Side-chain changes in a minibinder against a hemerythrin-like protein

The target was a hemerythrin-like domain-containing protein from unclassified Rhodospirillales, possibly a single domain of it. The site lay on its helices, where acidic side chains surrounded a stretch of small and nonpolar residues. All structures and binding outcomes below were computed, and none was measured in an assay.

Target sequence: MKRPTLEWSDKFLIGIEELDYEHHCLVDDINKLHRELAGRKGADKDIELIKDTLGEIHARMQAHFALEEHVMEADAYPHYWEHKAEHEKLLDDYTEFMTKFERDPNMDDQEAMEDTLRLWIVDHIIASDKKMSRMIKDANK

Starting binder sequence (81 residues): SKREELKRMFKKILKLARKYNKRSRRYYDKLAKKLDEVFESNDEEEFKPLKRDMFLIKYVLVNKYLPKNSKARKELLKLLR

Predicted starting complex, target first:
Amino acid sequence: MKRPTLEWSDKFLIGIEELDYEHHCLVDDINKLHRELAGRKGADKDIELIKDTLGEIHARMQAHFALEEHVMEADAYPHYWEHKAEHEKLLDDYTEFMTKFERDPNMDDQEAMEDTLRLWIVDHIIASDKKMSRMIKDANK
Amino acid sequence: SKREELKRMFKKILKLARKYNKRSRRYYDKLAKKLDEVFESNDEEEFKPLKRDMFLIKYVLVNKYLPKNSKARKELLKLLR
Repeated sequence: MKRPTLEWSDKFLIGIEELDYEHHCLVDDINKLHRELAGRKGADKDIELIKDTLGEIHARMQAHFALEEHVMEADAYPHYWEHKAEHEKLLDDYTEFMTKFERDPNMDDQEAMEDTLRLWIVDHIIASDKKMSRMIKDANK
Repeated sequence: SKREELKRMFKKILKLARKYNKRSRRYYDKLAKKLDEVFESNDEEEFKPLKRDMFLIKYVLVNKYLPKNSKARKELLKLLR
């Protein structure tokens, strides 16, 4: 059974335009990866295509989190270290997935791992990034 | 010219990113090809997202990958002010 893609909606908007654009790009990239992983049915995956998409997401995620950390530093966000720790955990888990895929592109738990990462990224945006945006905006009133 | 300097700077950013973030090297190679196309076409609509991607990649290099005292880091900090 195919697993559903993420449906972009206003629930992802945190109210900082540059970050909202990056979040939309990330959701699109995650959906692309999901389709690429799901398109294989016990036959030869396009391993190079999936590696390309994994690397693209990794680079964009790093850049996006660095921009968020810059915003948090500039505004002296009181939960900076907790938020940064979420970024580091997400990147570490994502890197672990990339490493496991490179070692074993046919591993049994790959869809479950991808789902876990998707839900983590969604929860980060909807909860942590939205809280950050609200608190930064409230502090600048 | 300013245009040629900007293209060289973007190429340097991508080469450094490729070196330090090997897991994403194919993405940086894809951007390098896009860079050549955009600078040949002189298409402002394609240039804006490329410029934005270069800024973010530079930011990651400066803050996460390049050694604090490296010549490359100093050069990137000067170019992006």

The binder met the target through a loop containing N21, R23 and S24, and through its second and third helices. Each round mutated the current lead, initially the starting binder, and was judged against it.

Round 1 combined Y28W and K64A. Binder Y28, in helix 2, had rested on target A59, while K64, in helix 3, had formed a salt bridge with target E69 and lain near the like-charged K84. The variant was predicted to bind more weakly and was dropped. It had no reliable pose, so crowding by the tryptophan could not be distinguished from loss of the salt bridge.

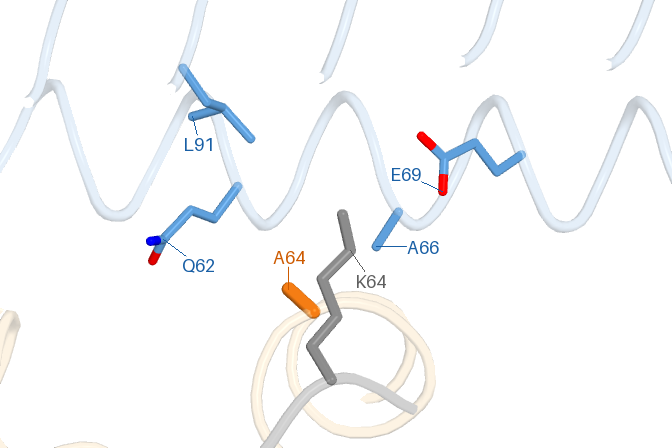
K64A beside target Q62, A66, E69 and L91, with the old side chain in gray, the new in orange and target residues in blue. Here and below, any dashes link polar atoms that lie close in one sampled model; the text follows the consensus of the predictions, so the two can differ.

Round 2 made L56S and V60Y in helix 3. The leucine had packed against target E22 and L67, and the valine against Q62 and A63. Predicted affinity was higher, and this became the current lead. S56 hydrogen-bonded to target E22 and touched A63, while Y60 kept the valine's packing and added a hydrogen bond to Q62. Elsewhere, binder P49 and D53 gained contact with target Y21, binder R52 exchanged its bridge to E22 for one to E17, and binder Y65 lost its bond to Q62. Pairing hydroxyls with polar target groups may have helped, though neither mutation was tested alone.

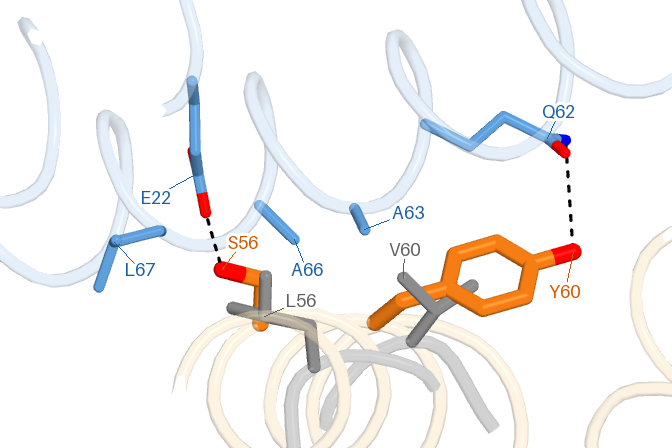
L56S and V60Y with target E22, Q62, A63, A66 and L67.

Round 3 paired Y27F with K58G. Binder Y27, in helix 2, had lain against target E56 and A59; K58, in helix 3, had no lasting target contact. The pair was superior by the score and was carried forward. F27 extended its packing to target R60, and G58 remained out of contact. The less polar ring may have fitted better, but the glycine could also have contributed.

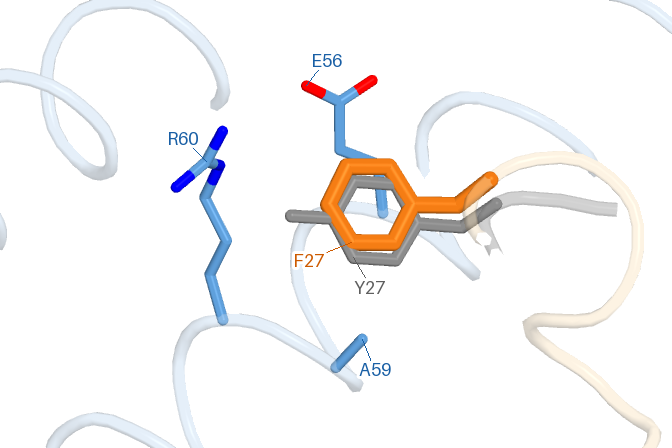
Y27F with target E56, A59 and R60.

Round 4 introduced S24T and P49Q. Binder S24 had hydrogen-bonded to the backbone of target G55, and P49, in helix 3, had packed on target Y21 and bonded to it through the backbone. The variant was expected to be a much weaker binder and was discarded. T24 lay against target G55, H58 and A59, and Q49 still touched Y21, but both hydrogen bonds were gone. A branched side chain so near the target helix was one possible cause.

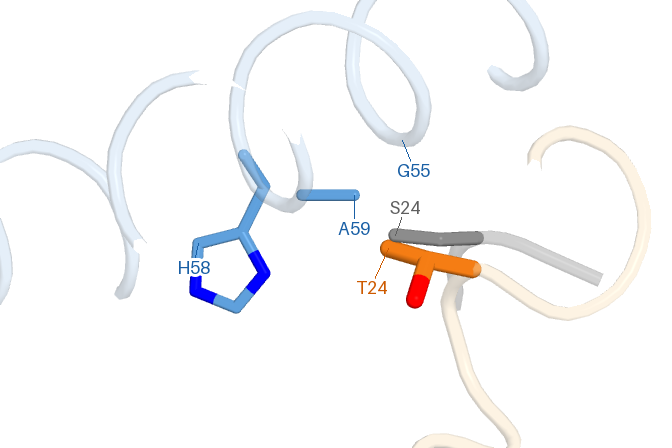
S24T with target G55, H58 and A59.

Round 5 tested S24K and Y59F. The serine had bonded to the target G55 backbone, and the helix 3 tyrosine had packed against target L67 and H70. Predicted affinity was far lower, and the lead stayed. No dependable pose emerged, leaving the responsible mutation unidentified in this round.

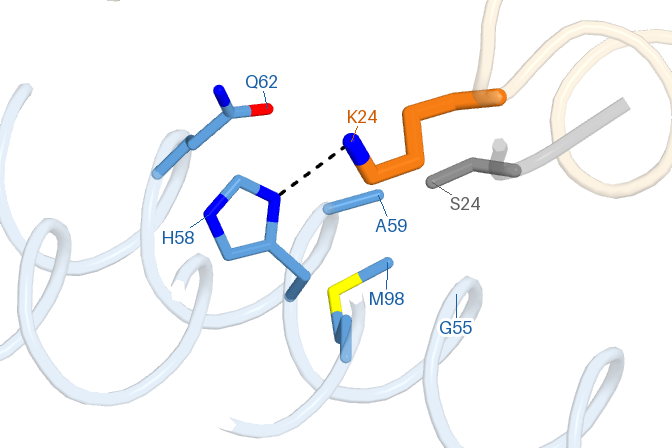
S24K with target G55, H58, A59, Q62 and M98.

Round 6 made N21F and Y65F. Binder N21 had only grazed target H58 and Q62, and binder Y65, in helix 3, had grazed Q62. The design was far inferior by the score and was set aside. It could not be placed with confidence. Both mutations removed polar groups near target Q62, but such faint contacts hardly explained so large a loss.

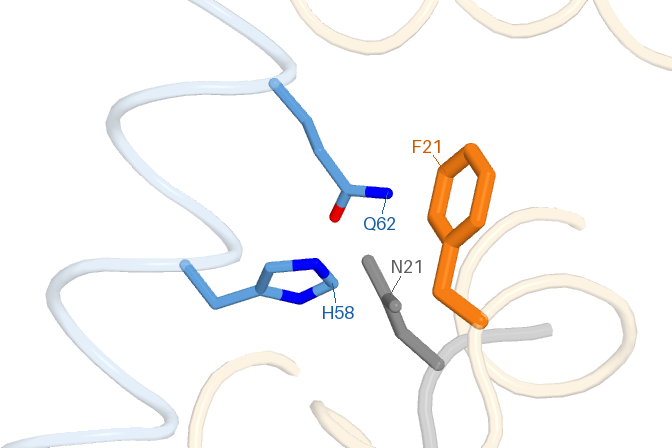
N21F with target H58 and Q62.

Round 7 changed one loop residue, R23E. The arginine had packed on target M98, hydrogen-bonded to T99 and formed a salt bridge with E102. The mutant was predicted to bind much more weakly and was not kept. E23 merely brushed target H58 and M98, while binder R26 and D53 lost packing on target D52 and Y21, respectively. Losing the arginine's contacts probably mattered in this lead.

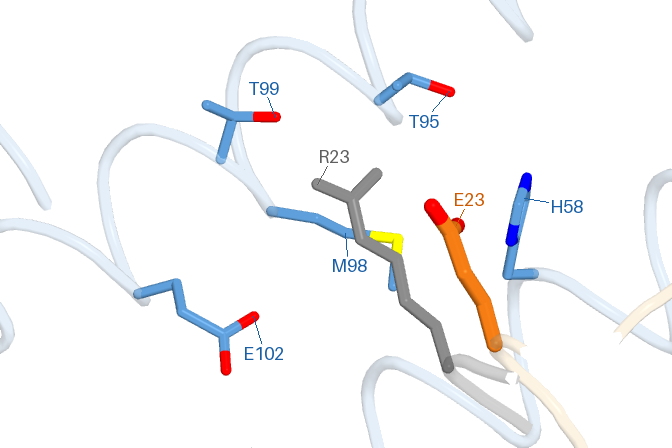
R23E with target H58, T95, M98, T99 and E102.

Round 8 combined R23M and S24Y, replacing the arginine that reached target M98, T99 and E102 and the serine bonded to the G55 backbone. A much weaker binder was expected, so the lead was unchanged. The modelling settled on no trustworthy pose. Methionine cannot form a salt bridge, and tyrosine may have been too bulky, but their effects were not separated.

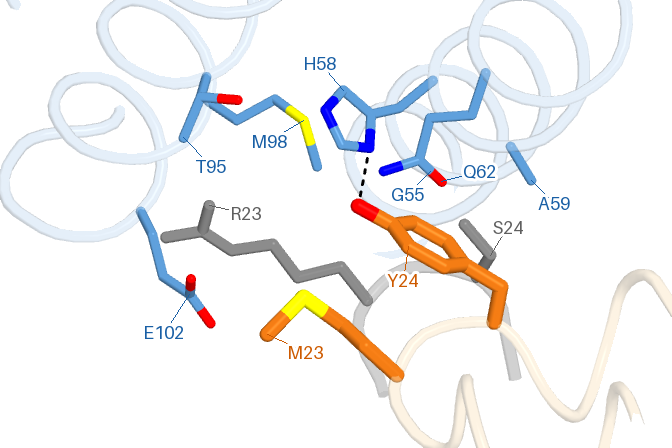
R23M and S24Y with target G55, H58, A59, Q62, T95, M98 and E102.

Round 9 introduced S56V and Y60Q. Binder S56 had hydrogen-bonded to target E22 and the A63 backbone, while Y60 had bonded to Q62 and packed on Q62 and A63. Predicted affinity fell steeply, and the variant was dropped. V56 packed on target E22 and A63, and Q60 on Q62, A63 and A66, without hydrogen bonds. Binder Y59 also lost contact with target L67. Packing alone apparently did not replace the polar pairing.

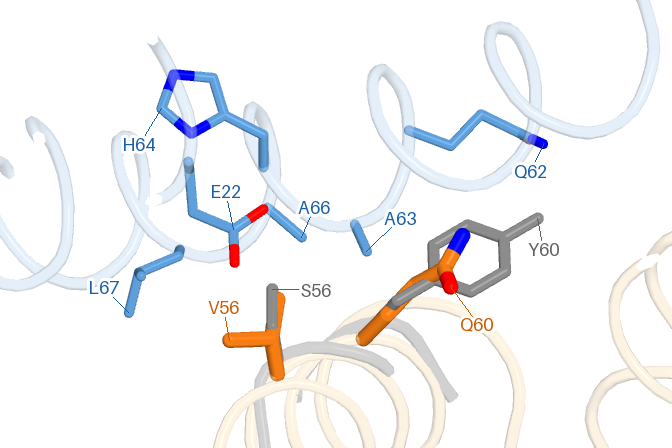
S56V and Y60Q with target E22, Q62, A63, H64, A66 and L67.

Round 10 made F27Y and A32E in helix 2. The phenylalanine had covered target E56, A59 and R60; the alanine had no steady partner on the target. This pair was much inferior by the score and was rejected. Y27 lost the R60 contact, and E32 made no lasting contact. This agreed with round 3 in suggesting a preference for phenylalanine, although extra negative charge facing an acidic target could also have hurt.

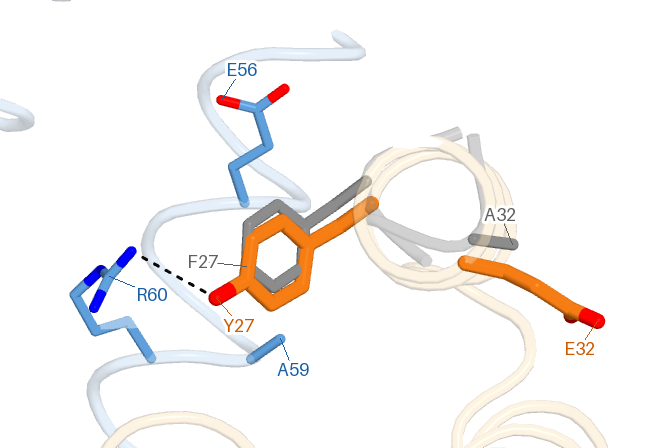
F27Y and A32E with target E56, A59 and R60.

Round 11 tested R52F in helix 3, where the arginine had formed a salt bridge with target E17 and packed on Y21. The mutant was predicted to bind much more tightly and became the current lead. F52 lay against target E17, E18 and Y21. Exposed salt bridges often yield little because water competes for both charges, and a ring covering the tyrosine and the glutamates' carbon chains probably offered more.

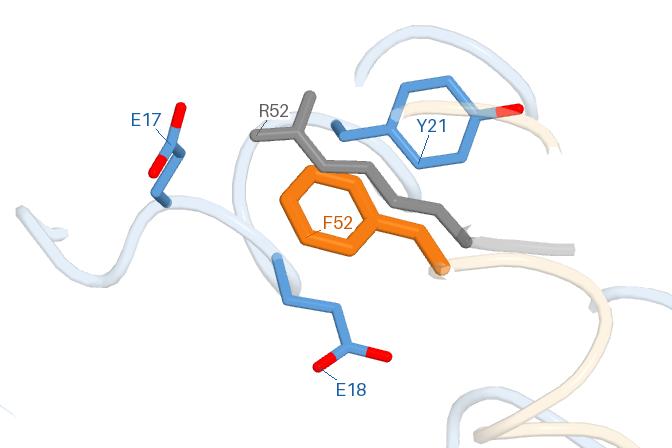
R52F with target E17, E18 and Y21.

Round 12 combined R23G and R26G. Binder R23 had engaged target M98, T99 and E102, and R26, in helix 2, had packed on and charge-paired with target D52. Predicted affinity was much lower, and both arginines were retained. Neither glycine held any contact, and binder S24 and Y28 lost their hold on target G55 and A59. Lost interactions and a more flexible backbone may together have loosened this region.

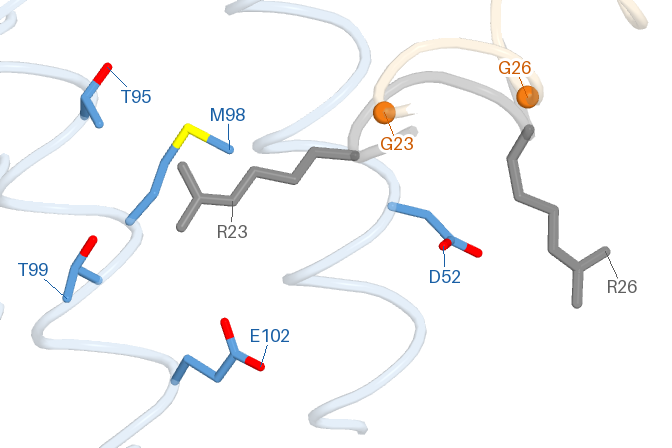
R23G and R26G with target D52, T95, M98, T99 and E102.

Round 13 made P49S, replacing a proline that packed on target Y21. Predicted affinity was essentially unchanged, and the lead stayed. S49 touched the same tyrosine, suggesting that the proline ring was dispensable here.

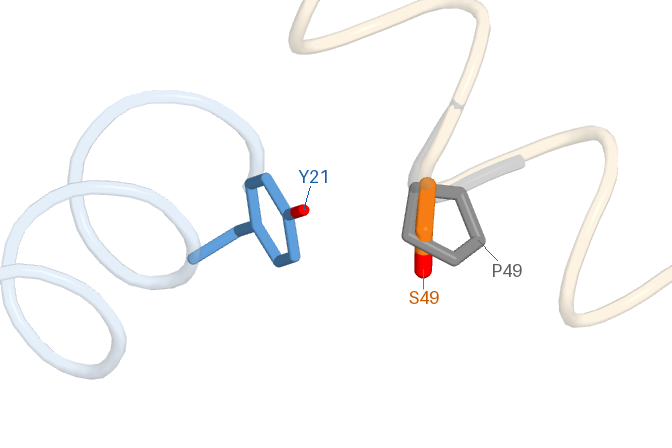
P49S with target Y21.

Round 14 paired N21Y with K48R. Binder N21 had hydrogen-bonded to target Q62, and K48, in helix 3, had formed a salt bridge with E17. The variant was expected to be a far weaker binder and was discarded. The new tyrosine packed on and bonded to target H58 instead, R48 kept the bridge, and binder Y28 lost contact with target A59. As in round 6, a ring at position 21 was the suspect, though it was never tested alone.

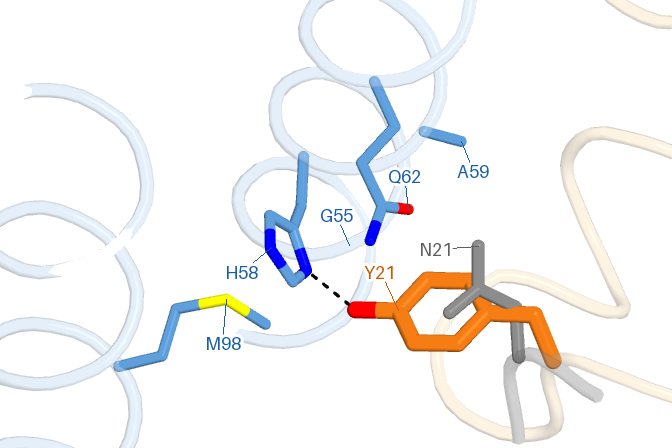
N21Y with target G55, H58, A59, Q62 and M98.

Round 15 tested S24E, at the serine bonded to the target G55 backbone. The mutant was about level by the score and was not adopted. E24 packed on target G55, H58 and A59 and hydrogen-bonded to H58, while binder N21 lost its bond to Q62. The new contacts may have offset the lost ones, so this position did not strictly require a small residue.

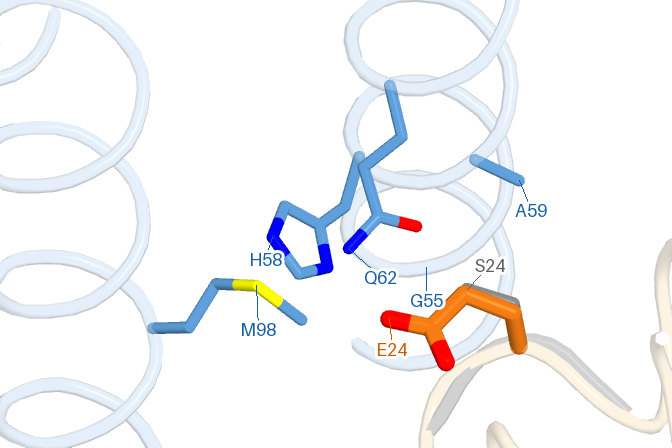
S24E with target G55, H58, A59, Q62 and M98.

Round 16 made Y59F alone. The tyrosine had packed against target A66, L67 and H70 and hydrogen-bonded to H70. The mutant was predicted to bind about as tightly, leaving the lead in place. F59 preserved the packing, so the hydroxyl seemed to add little. This pointed to S24K as the likelier problem in round 5, although the lead had since changed.

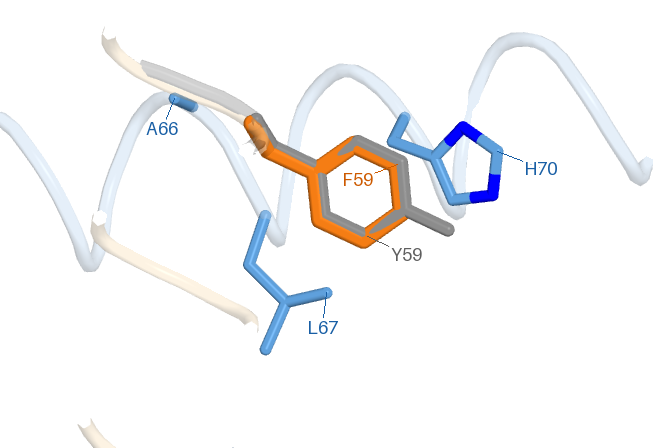
Y59F with target A66, L67 and H70.

Round 17 combined R23E and P49H. The arginine had contacted target M98, T99 and E102, and the proline had rested on Y21. Predicted affinity hardly moved, and the lead was retained. E23 now hydrogen-bonded to target H58 and packed on M98, H49 stayed on Y21, and binder N21 lost its bond to Q62. The contrast with round 7 might have reflected the H58 bond, H49 or support from F52; the cost of R23E evidently depended on context.

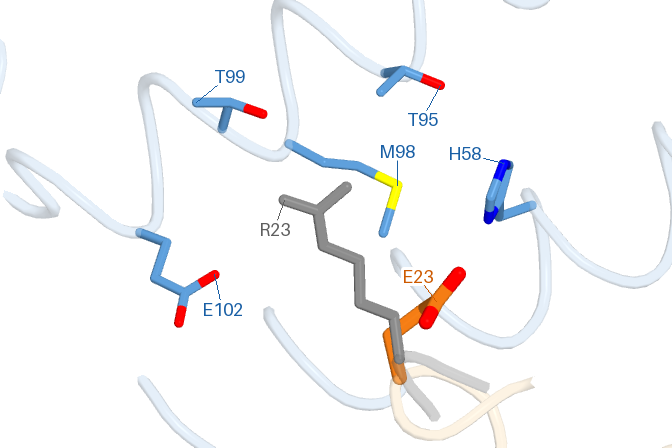
R23E with target H58, T95, M98, T99 and E102.

Round 18 introduced R23H and S56G. Binder R23 had engaged target M98, T99 and E102, while S56 had bonded to E22 and packed on A63 and L67. The design was predicted to bind more weakly and was dropped. H23 kept the M98 contact and hydrogen-bonded to E102, but G56 only skimmed target E22, A63 and A66. Losing the serine's hydroxyl plausibly contributed, consistent with round 9, though the histidine may have shared the cost.

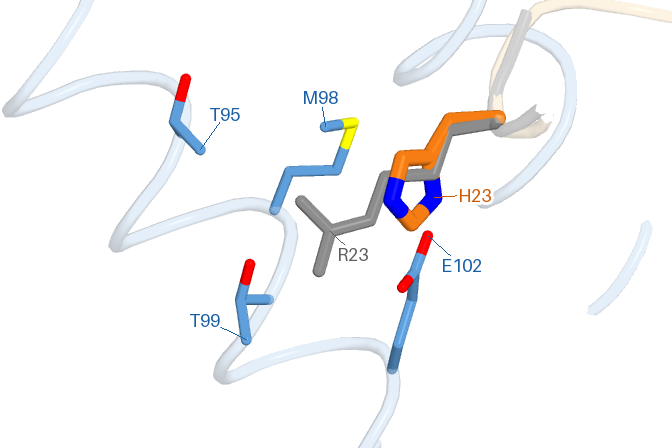
R23H with target T95, M98, T99 and E102.

Round 19 made K30I and D53N. Binder K30, in helix 2, had formed a salt bridge with target E56 while near the like-charged K32. D53, in helix 3, had charge-paired with target R60 and both packed on and bonded to Y21. The variant was far inferior by the score and was not kept. The binder took a different pose, with I30 on target A74 and N53 on L67, suggesting that one or both charges had helped set its orientation.

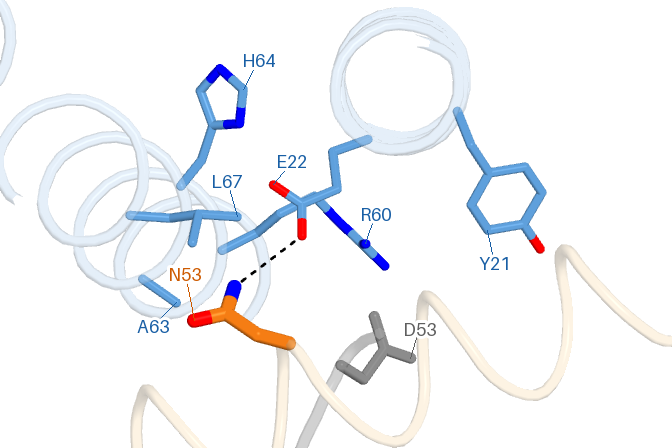
D53N with target Y21, E22, R60, A63, H64 and L67.

The best design was the lead from round 11, carrying Y27F, R52F, L56S, K58G and V60Y. It was predicted to bind much more tightly than the starting binder, and its interface was modelled with confidence.

Final binder sequence: SKREELKRMFKKILKLARKYNKRSRRFYDKLAKKLDEVFESNDEEEFKPLKFDMFSIGYYLVNKYLPKNSKARKELLKLLR

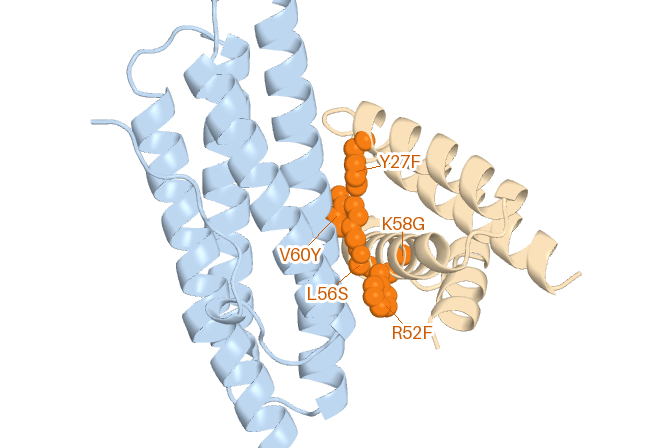
The whole final complex, with the target pale blue, the binder pale orange and side chains that differ from the start as orange spheres.

Overall, the predictions favored aromatic packing supported by well-placed polar groups. The clearest gain came from phenylalanine at binder position 52, against target E17, E18 and Y21. Either phenylalanine or tyrosine suited position 59, over target A66, L67 and H70. On evidence from paired mutations, the predictions also favored phenylalanine at 27 over target E56, A59 and R60, serine at 56 for bonding to E22, and tyrosine at 60 for bonding to Q62.

Around these, they favored keeping binder R23, R26, K30 and D53 opposite target E102, D52, E56 and R60, respectively, although R23 was replaceable in one context. Serine or glutamate served at binder position 24, and position 49 tolerated proline or serine. Changes to avoid, each seen only alongside another mutation, included rings at binder position 21, threonine, lysine or tyrosine at 24, valine or glycine at 56, and removal of the charges at 23 and 26 or at 30 and 53 together.